Client: The target is a bacterial DUF2442 domain-containing protein: MYLKVTDVEYNGDYSLICTFNDGAVKKVDMTPVLDAPAFQELKDLDLFKQFGLDETIFWGNGADIAPEWLYQNGVPVA

The starting antibody Fv, numbered sequentially along each chain, is: VH: QVQLVQSGAEVKKPGASVKVSCKAFGYTFTRKPIHWVRQAPGQGLEWVGWIGPPNGKTNYAQKFQGRVTMTRDTSISTAYMELSRLRSDDTAVYYCARGGHLGGAFDIWGQGTMVTVSS VL: DIQMTQSPSSVSASVGDRVTIACRASESISLFLNWYQQRPGKAPQLLIYAANFLQSGVPSRFSGSGSGTDFTLTINSLQPEDFATYYCQQFRFYPTTFGGGTKLEIK

Predicted structure:
Amino acid sequence: MYLKVTDVEYNGDYSLICTFNDGAVKKVDMTPVLDAPAFQELKDLDLFKQFGLDETIFWGNGADIAPEWLYQNGVPVA
Amino acid sequence: QVQLVQSGAEVKKPGASVKVSCKAFGYTFTRKPIHWVRQAPGQGLEWVGWIGPPNGKTNYAQKFQGRVTMTRDTSISTAYMELSRLRSDDTAVYYCARGGHLGGAFDIWGQGTMVTVSS
Amino acid sequence: DIQMTQSPSSVSASVGDRVTIACRASESISLFLNWYQQRPGKAPQLLIYAANFLQSGVPSRFSGSGSGTDFTLTINSLQPEDFATYYCQQFRFYPTTFGGGTKLEIK
């Protein structure tokens, strides 16, 4: 079974709360990816907040992010 | 199944133009950019540029600026790369690839289109 | 432009060997380094993205490491299908650039 994001919520600043198909819930700081070319526009928080979800998080400028990255770089929400 | 299918091989004379197509299957074409990468015979990979969201935005490598035009027809999920004023050192296989993870990894590639430029 | 230098340019190895391929960027590219495999006559295929993340469907014998300027692709227990050319790619700066390739051959 491939890892998938099943829910995402904005958590302030450049932080997201992600729920995965194995039931894990993780807080993810997106700051490390913002210097990649596709993500640099998302330094504008209004654009950062305008994400969609289709098995993983995506943005209108074509940026997306692998569920595996989110999973590895997230901290469990206890 | 996600795939990219490219148009067939082309033989052109110096000074001509070539237009290569790349048809996408199995995903929402408009959500991700299409990149173009070329490979001269026996050589490495060279990025040409991309076209993608929003609204067919393009970004070209400076080396090709003024000679390359990337377009797309979203109604048939097809991207195009046109290269003009061809010269012999443009001989290469031209690949289309889907931009993906972190916006910079090419997770799906077309089969390649050989473009040969000779007198 | 960011120059990507791969070493070695070729390597001869046997099935079952461990192979390490290096890639160096001319300036820091943080973690924005990808690895591709290209079999003769075929398009490249993504192996590793963001320095150390395995693309879906890629065998676990492949791994990546590094950050900043120095990166490594490792293949543990080499298999017959692994004889190919390997390219690194930076995508921190436009134009995105590739290493010159490392050809992995049967010994």

Consultant: Every structure and binding effect here is computed by a model, not measured in a laboratory.

Client: Give me a call on light Y49K: keep, cut, or indifferent?

Consultant: Cut; predicted binding worsens. A framework aromatic ring becomes a flexible, positive side chain. The starting design has no reliable placement on the target, nor does this one, so contacts cannot say why.

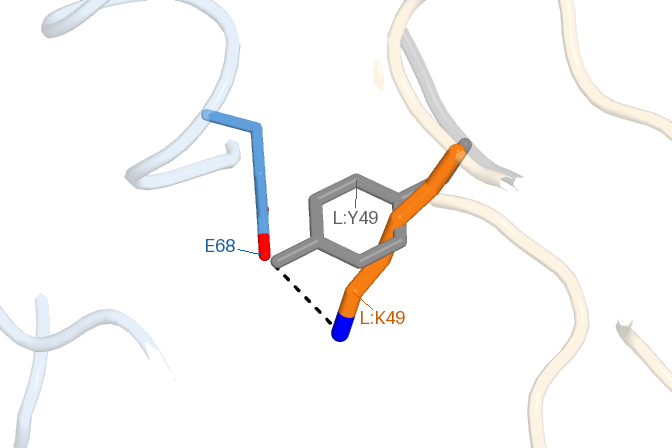
Light Y49K beside target E68, with the old binder overlaid on the new pose, the old side chain gray, the new orange and the target blue. Each close-up shows one of several predicted models, with close polar atoms joined by dashes; only those that persist from model to model count as bonds in the text.

Client: Is binding better after light Y94W, or not?

Consultant: Not. It's predicted to be worse. This enlarges a ring in CDR-L3, but the pose remains too uncertain to interpret.

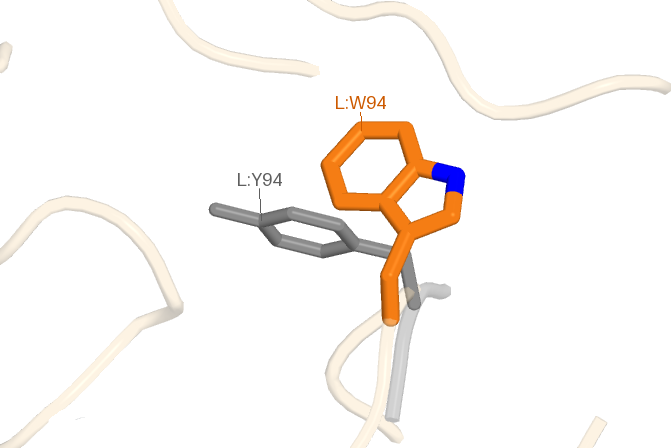
Light Y94W, with the old binder overlaid on the new pose and no target residue near enough to draw.

Client: Would you be able to tell me whether light F53N damages the interface?

Consultant: No damage is expected; binding likely holds. Making this CDR-L2 residue smaller and polar leaves the pose unsettled, and the mutation is not kept.

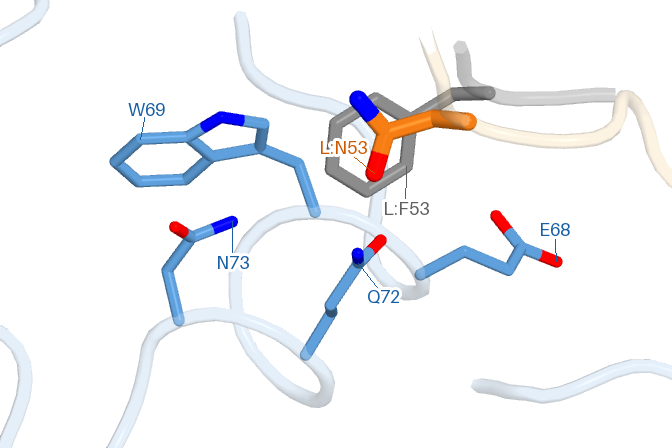
Light F53N with target E68, W69, Q72 and N73.

Client: Give me a call on heavy R31Q: keep, cut, or indifferent?

Consultant: Cut; modelled binding worsens. CDR-H1 loses a positive charge, which may matter against an acidic target, though there are no dependable contacts to check.

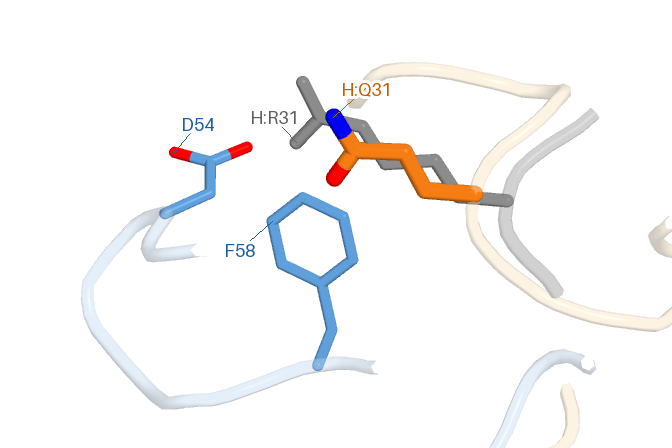
Heavy R31Q with target D54 and F58.

Client: Is binding better after light F53W, or not?

Consultant: Not better; about unchanged in the prediction. With the pose still unresolved, neither a larger ring nor the earlier amide makes a difference, so light F53 stays.

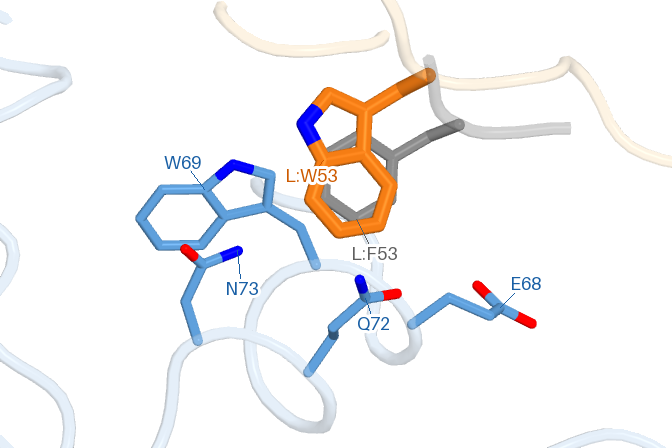
Light F53W with target E68, W69, Q72 and N73.

Client: Can you tell me whether heavy G103D damages the interface?

Consultant: Yes, predicted binding likely suffers. CDR-H3 may need glycine's flexibility, or the acidic target may repel the added charge. Without a trustworthy pose, both are guesses.

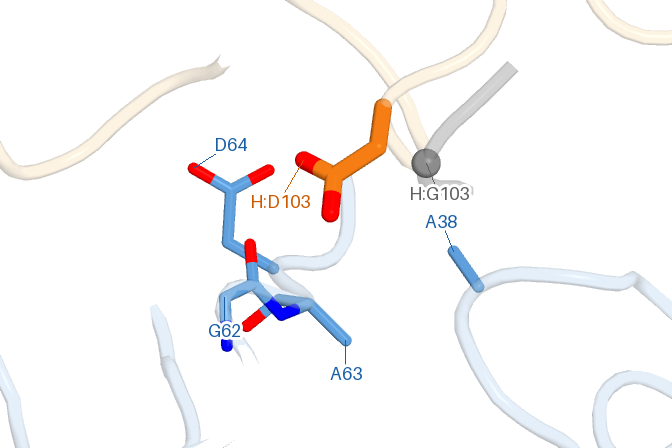
Heavy G103D with target A38, G62, A63 and D64.

Client: Your call on heavy K57H: keep, cut, or indifferent?

Consultant: Cut; computed binding worsens. CDR-H2 trades a long, positive side chain for a shorter, mostly neutral ring. Lost charge could again be responsible, but the placement is too doubtful to tell.

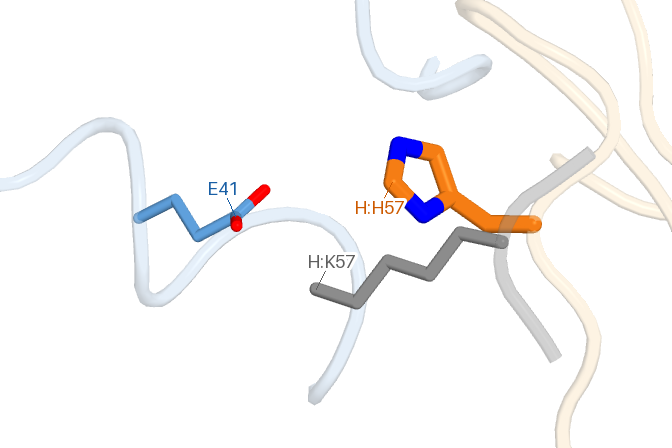
Heavy K57H with target E41.

Client: Is binding better after heavy D107N, or not?

Consultant: Not. It's expected to be worse. This removes a negative charge from CDR-H3, so simply making the binder more positive is not enough. No reliable contacts explain the drop.

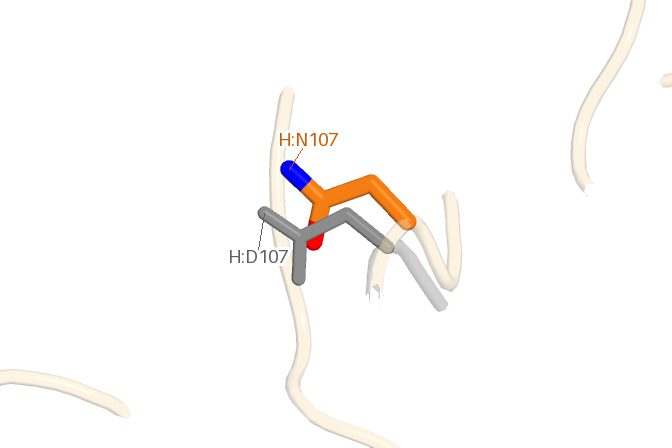
Heavy D107N, with no target residue close enough to show.

Client: Would you be able to tell me whether light F93E damages the interface?

Consultant: No, it likely benefits binding, and by a large predicted margin. The binder now takes a well-defined pose, although light E93 in CDR-L3 only grazes target P37. That hardly explains the gain; perhaps a polar residue suits this spot on the loop better than a hydrophobic ring. This replaces the start as the best design so far.

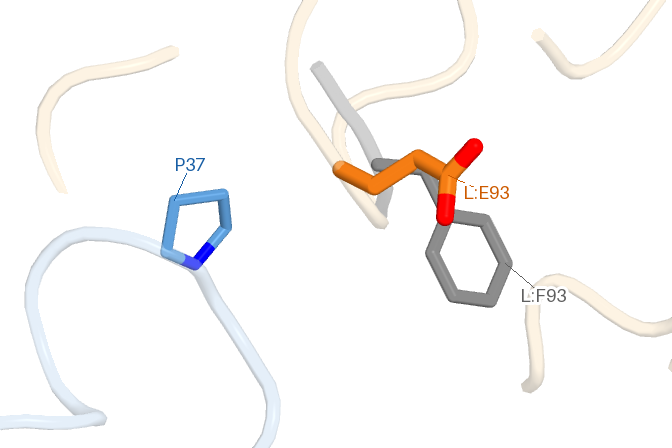
Light F93E with target P37.

Client: On that background, give me a call on light Y49R: keep, cut, or indifferent?

Consultant: Cut; predicted binding worsens sharply. Light Y49 rests against target A66, and with arginine the whole pose becomes uncertain again. Lysine also fares poorly here, suggesting that the alanine's small nonpolar surface suits a ring better than a charged chain.

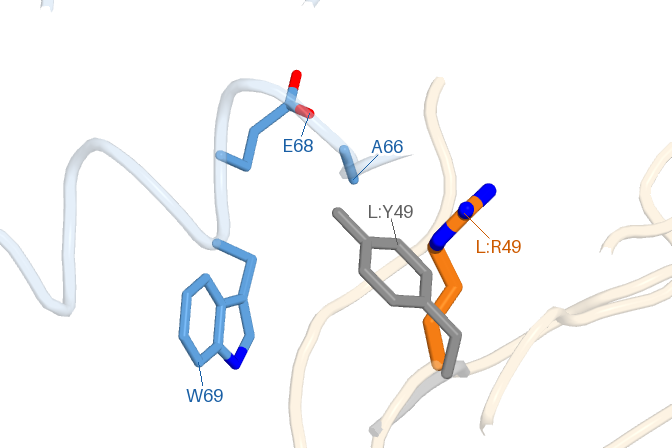
Light Y49R, overlaid on the earlier design's pose, with target A66, E68 and W69.

Client: Is binding better after heavy G100F, or not?

Consultant: Better, yes, as modelled. The CDR-H3 glycine only brushes target D64, whereas phenylalanine lies against target A66. Neighbouring heavy H101 also gains a hydrogen bond from its backbone to target D64. The ring plausibly fills spare room and steadies the loop. It joins light F93E in the best design so far.

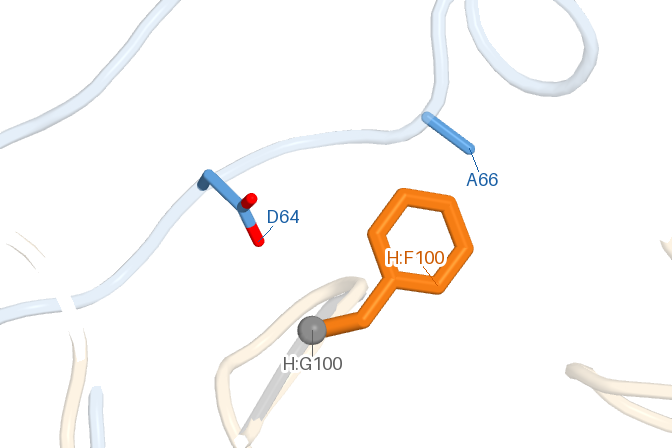
Heavy G100F with target D64 and A66.

Client: Can you tell me whether heavy F100R damages the interface?

Consultant: Yes, binding is predicted to suffer badly. The ring's contact with target A66 gives way to arginine lying against target D64, with no salt bridge evident despite their opposite charges. Covering the alanine seems to matter more than approaching the acid, so phenylalanine stays.

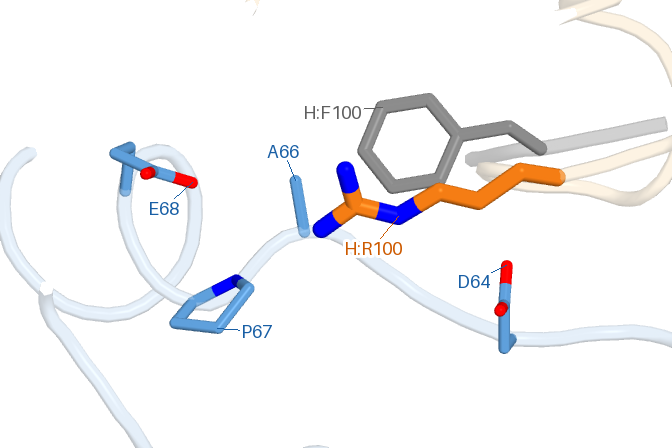
Heavy F100R with target D64, A66, P67 and E68.

Client: Your call on light F91W: keep, cut, or indifferent?

Consultant: Cut; computed binding is far worse. Light F91 in CDR-L3 just skims target P37, and tryptophan finds no lasting contact. Elsewhere, heavy P33 loses its packing with target G62, and light F32 with target V33 and D35. The bulkier ring may push the surrounding loops out of position.

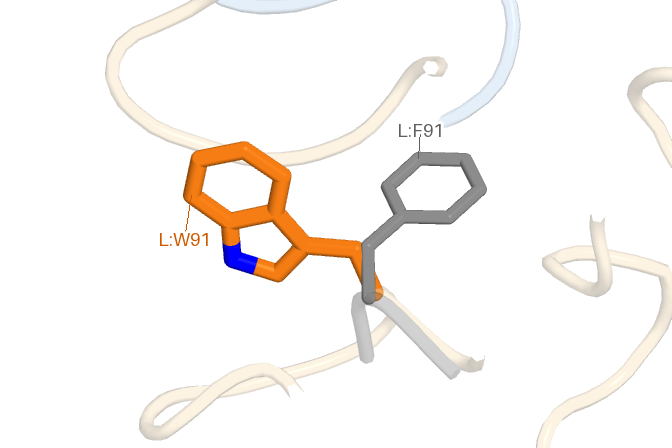
Light F91W, with the old binder overlaid on the new pose and no target residue near enough to draw.

Client: Is binding better after light L31F, or not?

Consultant: Better, yes, in the prediction. The CDR-L1 leucine has no consistent contact, while phenylalanine settles against target P32. Aromatic faces pair well with proline rings, which probably explains the gain. The best design so far takes on this mutation.

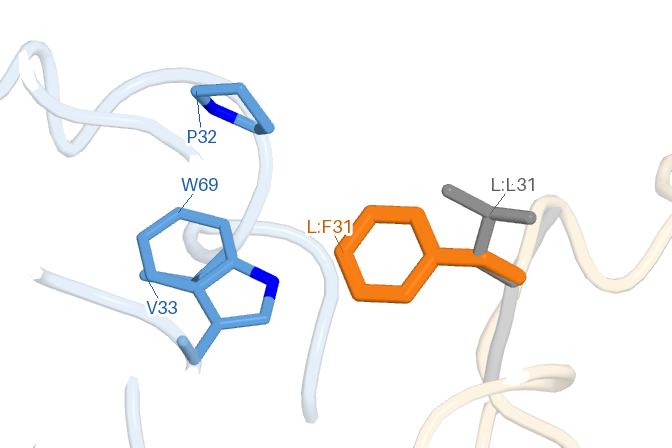
Light L31F with target P32, V33 and W69.

Client: Would you be able to tell me whether heavy P33N damages the interface?

Consultant: Yes, modelled binding likely suffers. Both residues sit against target G62, so the contacts do not explain it. Proline may hold CDR-H1 in a useful shape, and it stays.

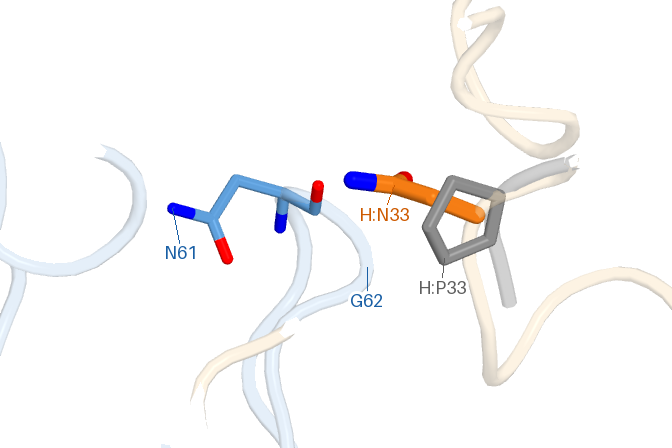
Heavy P33N with target N61 and G62.

Client: Which design is best overall?

Consultant: The one carrying light F93E, heavy G100F and light L31F. It has a confidently modelled interface and ranks far above the start: VH: QVQLVQSGAEVKKPGASVKVSCKAFGYTFTRKPIHWVRQAPGQGLEWVGWIGPPNGKTNYAQKFQGRVTMTRDTSISTAYMELSRLRSDDTAVYYCARGFHLGGAFDIWGQGTMVTVSS VL: DIQMTQSPSSVSASVGDRVTIACRASESISFFLNWYQQRPGKAPQLLIYAANFLQSGVPSRFSGSGSGTDFTLTINSLQPEDFATYYCQQFREYPTTFGGGTKLEIK

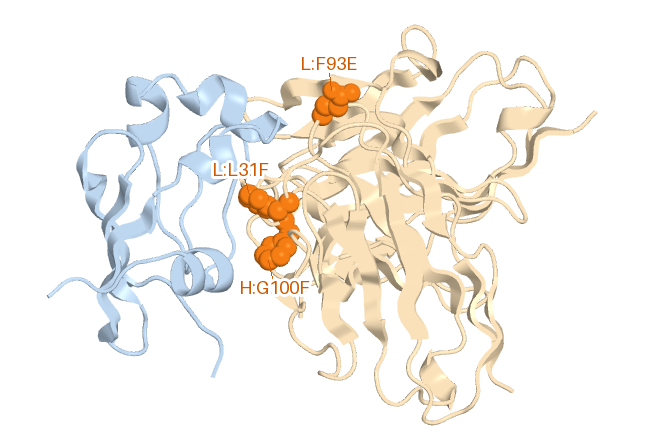
The whole final complex, with the target pale blue, the binder pale orange and side chains that differ from the start as orange spheres.

Client: What does this target want from a binder?

Consultant: The predictions favor nonpolar packing supported by well-placed positive charges. In CDR-H3, aromatic heavy F100 covers target A66, heavy H101 meets target I65, A66 and W69, and hydrophobic heavy L102 nestles among target V33, A36, F39 and I65. The backbones of heavy H101 and L102 hydrogen-bond to target D64.

The light chain supplies rings: F31 on target P32, F32 on target V33, D35 and A36, Y49 on target A66, and Y94 on target P37. Light R92 hydrogen-bonds to the backbone of target D35. Light F53 lies along target E68, W69 and Q72, though its replacements make little difference in the starting design. Light position 93 favors glutamate over phenylalanine despite scant contact.

Heavy R31, K32 and K57 form salt bridges with target D54, D64 and E41, respectively, which may explain the cost of heavy R31Q and K57H. Heavy P33, P53 and P54 fit against the target's loop at N61 and G62.

The predictions argue against positive charge at light 49, arginine at heavy 100, tryptophan at light 91 or 94, aspartate at heavy 103, and asparagine at heavy 33 or 107.